# Shaping a minibinder against a START-like domain

A tryptophan on a β-strand offers its broad indole ring to any binder of this START-like domain-containing protein from Bacteroidales. The site also includes a second tryptophan, an acidic loop and a helix bearing both acidic and nonpolar side chains.

Target sequence: MNKEKFVAEYELKSVSPALLWPYIGTKNGLADWFADDVQSDGKLFTFYWNKSSQQAHQVAMRTGLYIRFHWLDDEEEKSFFELRITTSELTGYTMLMVTDFAYPDEMDDSRDLWDHQIETLRRKLGV

Starting minibinder, 70 residues: NHRMVERVSLSKKILLLRWKAEIVGGSAEGKERKRRMLALADRFADLYHADPSHEIPVPEADLAEYPELV

Predicted starting complex, target first:
Amino acid sequence: MNKEKFVAEYELKSVSPALLWPYIGTKNGLADWFADDVQSDGKLFTFYWNKSSQQAHQVAMRTGLYIRFHWLDDEEEKSFFELRITTSELTGYTMLMVTDFAYPDEMDDSRDLWDHQIETLRRKLGV
Amino acid sequence: NHRMVERVSLSKKILLLRWKAEIVGGSAEGKERKRRMLALADRFADLYHADPSHEIPVPEADLAEYPELV
Repeated sequence: MNKEKFVAEYELKSVSPALLWPYIGTKNGLADWFADDVQSDGKLFTFYWNKSSQQAHQVAMRTGLYIRFHWLDDEEEKSFFELRITTSELTGYTMLMVTDFAYPDEMDDSRDLWDHQIETLRRKLGV
Repeated sequence: NHRMVERVSLSKKILLLRWKAEIVGGSAEGKERKRRMLALADRFADLYHADPSHEIPVPEADLAEYPELV
């Protein structure tokens, strides 16, 4: 069974792209919402949650725009997750676009987890 | 009986169980559901830490219990 790509988009009213970028593009920012703690050594990131950890490579990045990771434990070479800042053409609000990969029978779990993590981000941003 | 579960998938299940356990209501039924969620998360975490493989054998009974809780 192959993983399928999916996108989840989140509106972040009253947040500028410049304010949002450090939360998605730095270990300290990611540690405020995505994981309990984040350590990095070059492009190698270690994300900690309670009694769990996972490592990922930063495989691409454009400062102020996006960062993309590949989980080291994921044998699907094409898989990644990506956090990208956009602006809604309709509303002008800052958008956080999440791209991820999941097996079809785990897609709802993956979306629920992102929804939860983004709610934590909203609380940190005050939005 | 066991089913092979990708390490990344097992990590997500642990996180989701723990998160959902935080929002379960305080009724007697809610407290029991929370206990089951955290117990399952702990069993998954034990398997995760004991086996560094990309795929981890997980008891099918535990995998069957998971969708009942989340």

The binder's first helix runs past target W49, W71 and L113, placing lysines beside target D100, E106, D109 and D112. All structures and binding effects here are computed, not measured, and may be mistaken. Each candidate is compared with the parent sequence, the best design up to that point, and every change is in the binder.

## Candidate 1: I14→Y

Binder I14, in the first helix, only grazes target S52. Tyrosine here is predicted to be severely damaging, and the parent sequence stays. No reliable binding arrangement emerges, so contacts cannot explain the result. The larger ring may crowd the target or disturb the binder's own packing.

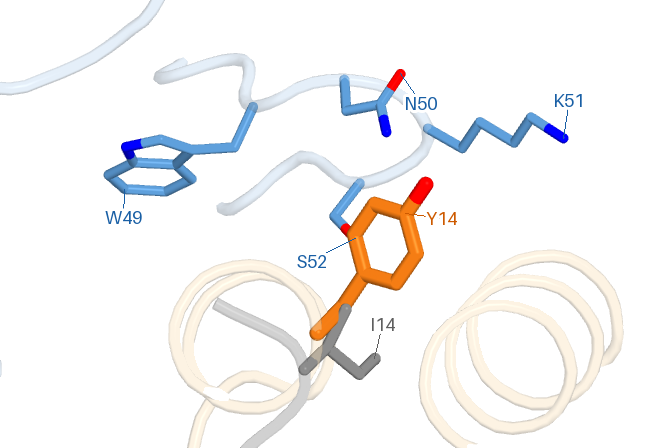
I14→Y overlaid on the parent's pose, with the old side chain gray, the new one orange and target W49, N50, K51 and S52 blue. In every panel, a dashed line is a polar contact in that particular model; the text goes by what most predictions agree on, which may be fewer bonds.

## Candidate 2: H54→K

H54, in a binder loop, lies against target D73 and E75 and hydrogen-bonds to the D73 backbone. With lysine, the modelled interface improves, and the change is carried forward.

K54 keeps the packing but loses the hydrogen bond, while binder E6 gains contact with target E75, including a backbone hydrogen bond. Although this target loop is acidic, the lysine forms no salt bridge. The benefit may come from a local adjustment once histidine is removed.

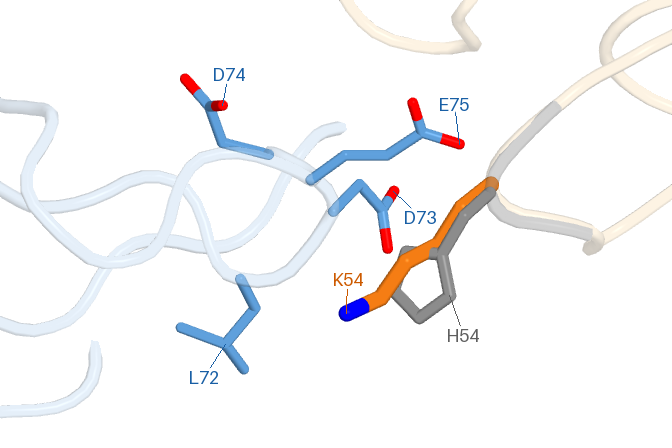
H54→K beside target L72, D73, D74 and E75.

## Candidate 3: E6→Q

On the binder's first strand, E6 forms a salt bridge with target K3, touches Y103 and E75, and bonds to the E75 backbone, despite the nearby negative charges of D74 and E75. The glutamine variant is expected to be a much weaker binder and is set aside.

Q6 makes no lasting contact, and the binder shifts: its L16 and K20 lose target D112, and its H49 loses target S52. This wider displacement probably outweighs any relief from charge repulsion.

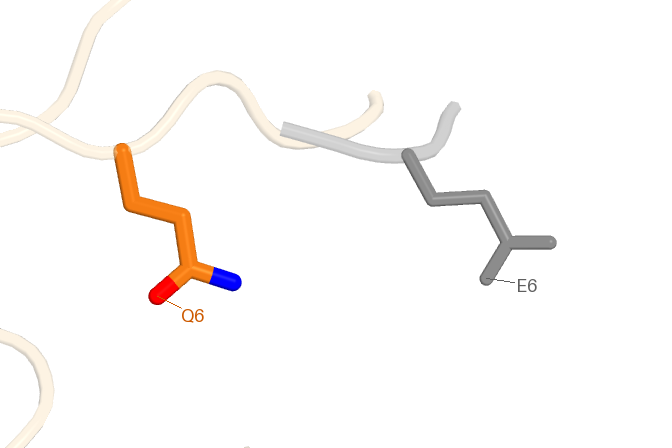
E6→Q with the parent binder overlaid on the new pose and no target residue near enough to draw.

## Candidate 4: K13→G/R18→L/E55→K

In the first helix, binder K13 pairs with target E106 and binder R18 rests against target N50. E55, on the binder's second strand, touches the like-charged target E75. Together, the changes are predicted to be highly damaging, and none is kept.

The binder cannot be placed with confidence, and no single change can be blamed. Glycine may destabilize the helix, but this combination does not test that idea separately.

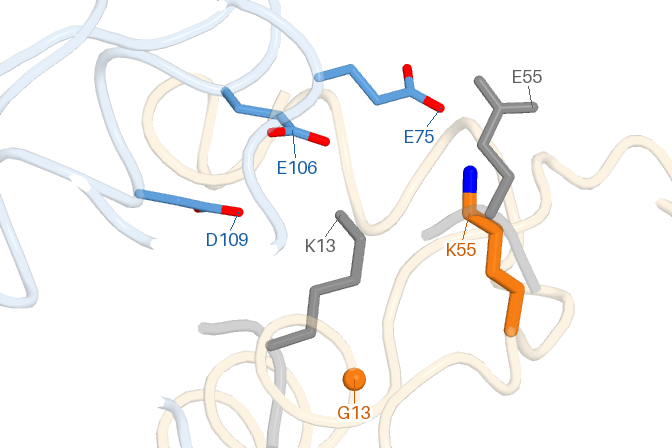
E55→K and K13→G overlaid on the parent's pose, near target E75, E106 and D109.

## Candidate 5: S9→Q

S9, early in the binder's first helix, hydrogen-bonds to target E106. The modelled interface deteriorates sharply with glutamine, so serine stays.

Q9 merely brushes target K3, Y103 and E106, and binder E6 loses its hold on target E75. Glutamine can also donate hydrogen bonds, but it is probably too long to reproduce the geometry of serine's hydroxyl.

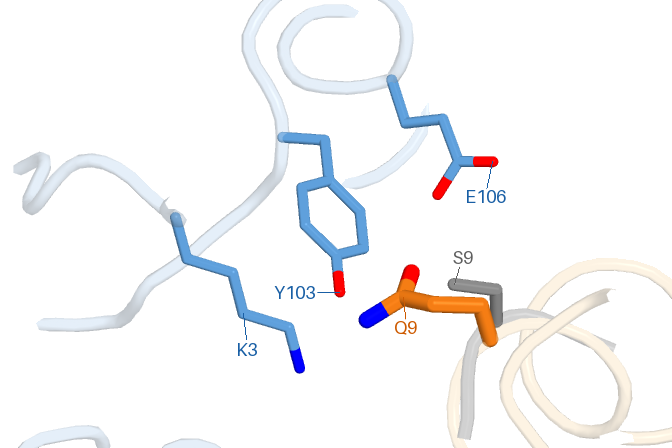
S9→Q among target K3, Y103 and E106.

## Candidate 6: H49→N

In the parent sequence, H49 of the binder's second helix rests on target S52. Asparagine is predicted to be advantageous and joins K54 in the new parent sequence.

N49 keeps that contact and adds a hydrogen bond to S52, although binder S11 loses its packing against target Q54. A compact, neutral amide seems well matched to the serine, and the added bond plausibly explains the gain.

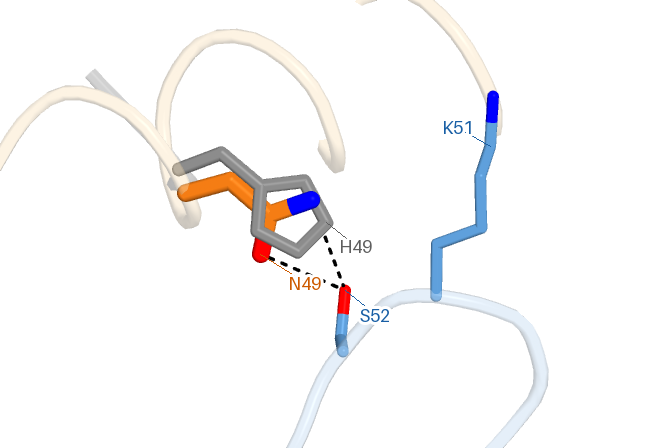
H49→N beside target K51 and S52.

## Candidate 7: P67→R

P67, in the binder's third helix, has no consistent contact with the target. Arginine leaves the modelled interface about as good as before, and the parent sequence is retained. R67 does form a salt bridge with target D109. Such a pair may gain little once the costs of shedding water and restraining a flexible side chain are paid.

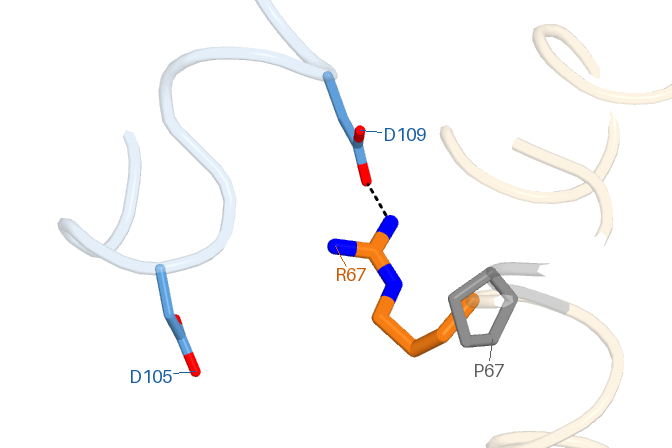
P67→R near target D105 and D109.

## Candidate 8: L15→Q

From the first helix, binder L15 contacts the nonpolar side chains of target W49 and L113. Glutamine is predicted to be tolerated, without an advantage that would carry it forward.

Q15 keeps both contacts and hydrogen-bonds to W49. Elsewhere, binder K13 gains a salt bridge to target D109 as binder K20 loses its bridge to D112. The new hydrogen bond may offset the cost of putting an amide among nonpolar groups.

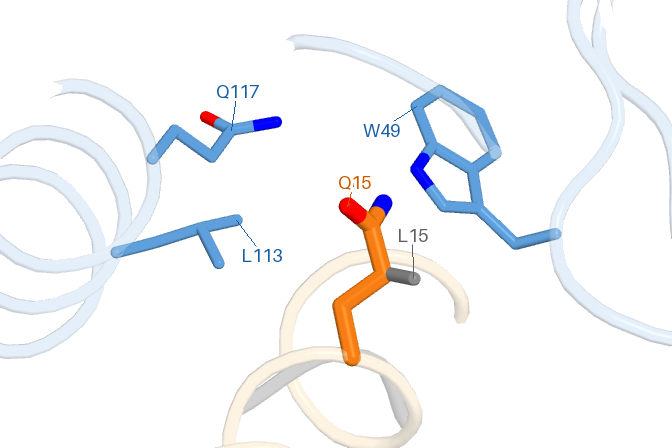
L15→Q with target W49, L113 and Q117.

## Candidate 9: N49→E

Binder N49, in the second helix, touches and hydrogen-bonds to target S52. A far weaker binder is expected with glutamate, and asparagine remains.

E49 leaves S52 and lies against target K51 without forming a salt bridge. Histidine and asparagine both reach S52, so losing that contact, perhaps along with introducing an unpaired charge, is the likely cost.

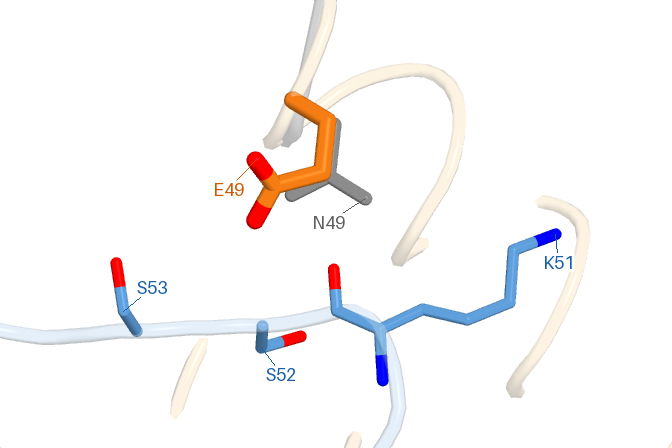
N49→E beside target K51, S52 and S53.

## Candidate 10: S11→M/W19→A/P67→R

In the first helix, binder S11 hydrogen-bonds to target Q54, and binder W19 covers target H116, Q117 and T120. P67, in the third helix, has no regular partner. The modelled interface improves, and all three changes enter the parent sequence.

M11 trades the hydrogen bond for packing against target W49, A19 touches only H116, and R67 finds no stable contact. Binder Y66 also loses its packing against target D109. Methionine's flexible, sulfur-containing chain suits an indole ring, making it a plausible contributor. However, only P67→R has been tested alone, to little effect, so the credit belongs to the combination.

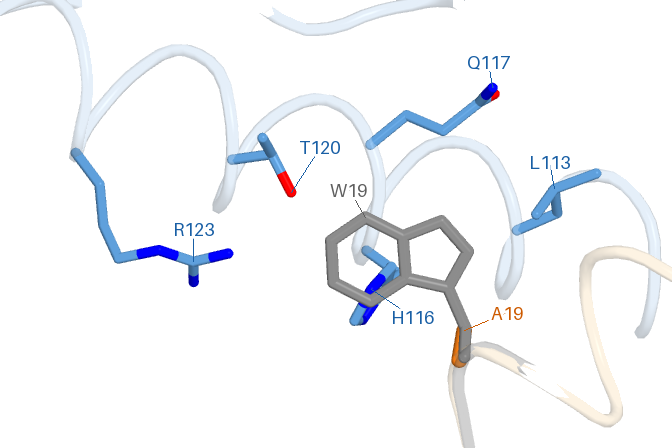
W19→A facing target L113, H116, Q117, T120 and R123.

## Candidate 11: A19→Y

Binder A19, in the first helix, meets only target H116. The tyrosine variant is expected to be neither a stronger nor a weaker binder, so alanine stays.

Y19 spreads across target L113, H116 and Q117. Binder Y66 and R67 gain contacts with target D109, while binder K12 loses its hydrogen bond to the target F101 backbone. These effects may cancel, or bulk here may simply matter little.

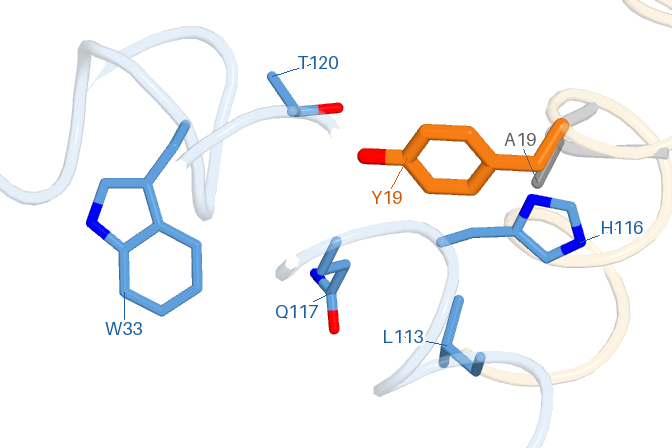
A19→Y with target W33, L113, H116, Q117 and T120.

## Candidate 12: K13→Q

K13, in the binder's first helix, forms a salt bridge with target E106. Its replacement is predicted to be tolerated, with no gain, and lysine is kept. Q13 has no persistent target contact, which suggests that this bridge is dispensable, unlike the apparently sensitive bond from binder S9 to the same glutamate.

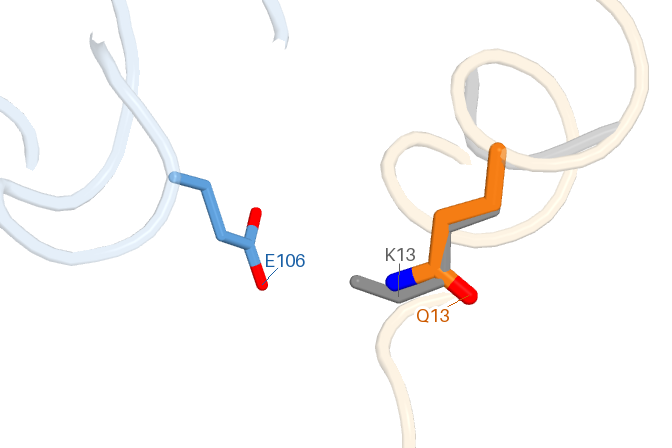
K13→Q near target E106.

## Candidate 13: Y66→H

From the third helix, binder Y66 hydrogen-bonds to target D109. Predicted binding is essentially unchanged with histidine, and the parent sequence stands. The shorter H66 scarcely reaches D109, so the tyrosine's hydrogen bond probably contributes little.

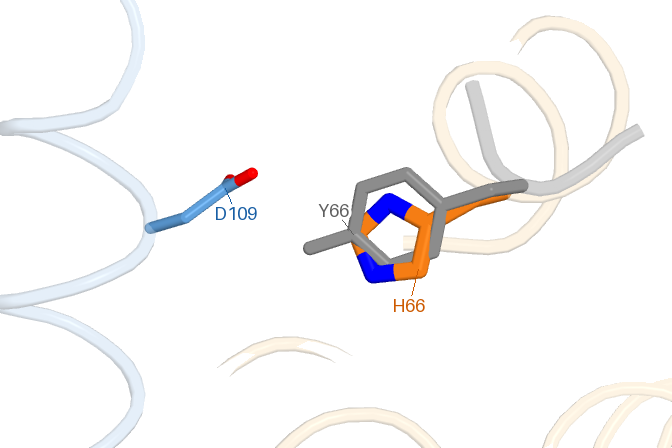
Y66→H near target D109.

## Candidate 14: V8→I

V8, near the start of the binder's first helix, nestles against target W71, D73 and D74. The modelled interface neither improves nor deteriorates appreciably, and valine is retained.

I8 preserves those contacts and also reaches target Q54. Binder R67 gains a salt bridge to target D109, while binder E6 loses contact with target E75. The site seems to have room for an extra methyl group without rewarding it.

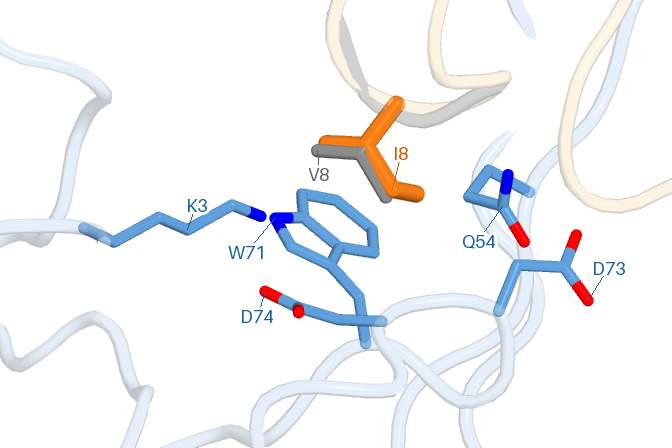
V8→I among target K3, Q54, W71, D73 and D74.

## Candidate 15: K54→N

Binder loop residue K54 lies along target D73 and E75. Asparagine is expected to give a binder of similar strength and is not adopted.

N54 only skims E75. Binder E6 loses its packing against target Y103, and binder E55 parts from the like-charged E75. Since a neutral residue does about as well as lysine, the earlier gain over histidine is unlikely to depend on positive charge.

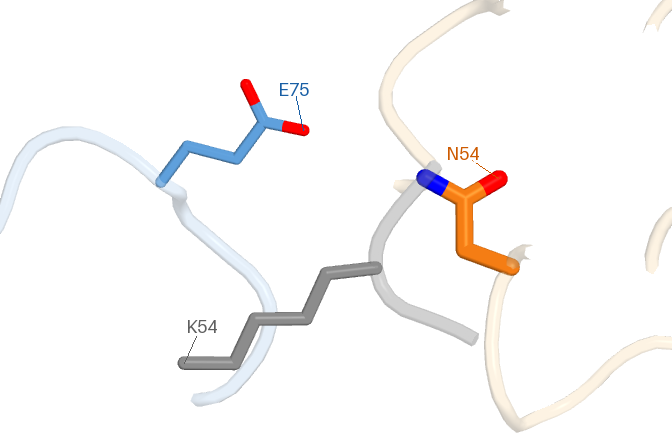
K54→N near target E75, with the parent binder overlaid on the new pose.

## Candidate 16: E6→M

On the first strand, binder E6 still pairs with target K3, bonds to the E75 backbone and rests against E75 and Y103. Methionine is predicted to be tolerated but no better, leaving the parent sequence in place.

M6 gives up the polar interactions and the charge repulsion while keeping the packing. Binder M11 gains target Q54, R67 pairs with target D109, and E55 loses its packing against E75. Glutamate and methionine both touch E75 and Y103, whereas glutamine, tested in an earlier parent, does not. Occupying this surface may therefore matter more than charge.

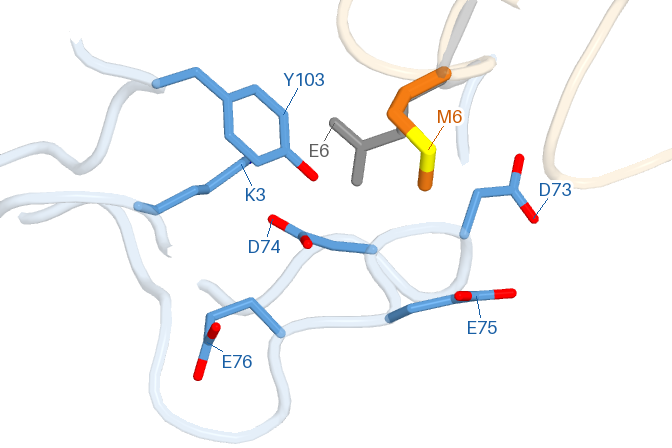
E6→M with target K3, D73, D74, E75, E76 and Y103.

## The best design and what the target favors

The highest-ranked design is candidate 10, which carries S11→M/W19→A/H49→N/H54→K/P67→R. It is expected to be a much stronger binder than the starting design, and its interface is predicted with confidence.

Final sequence: NHRMVERVSLMKKILLLRAKAEIVGGSAEGKERKRRMLALADRFADLYNADPSKEIPVPEADLAEYRELV

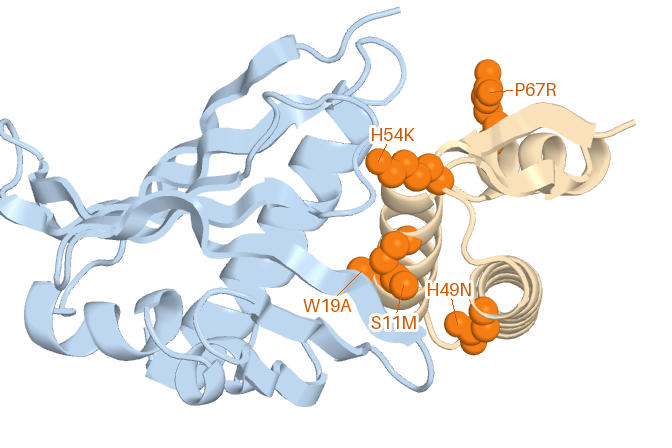
The whole final complex, with the target pale blue, the binder pale orange and side chains that differ from the start as orange spheres.

The predictions favor a first helix that combines nonpolar packing with polar contacts. Binder position 8 suits valine or isoleucine against target W71, while M11 and L15 meet target W49, with glutamine also accepted at 15. Binder L16 lies along the target helix, and R7, K12 and K20 pair with target D73, D100 and D112, respectively, though these binder residues are not tested by substitution.

The clearest predicted preferences are for short polar side chains: serine at binder position 9 for target E106, and asparagine at 49 for target S52. Position 6 accepts glutamate or methionine, and 54 favors lysine over histidine, with asparagine comparable to lysine. Positions 13, 19, 66 and 67 allow some latitude, and added contacts there need not help.

The predictions argue against glutamine at 6 or 9, tyrosine at 14, glutamate at 49 and the combination K13→G/R18→L/E55→K.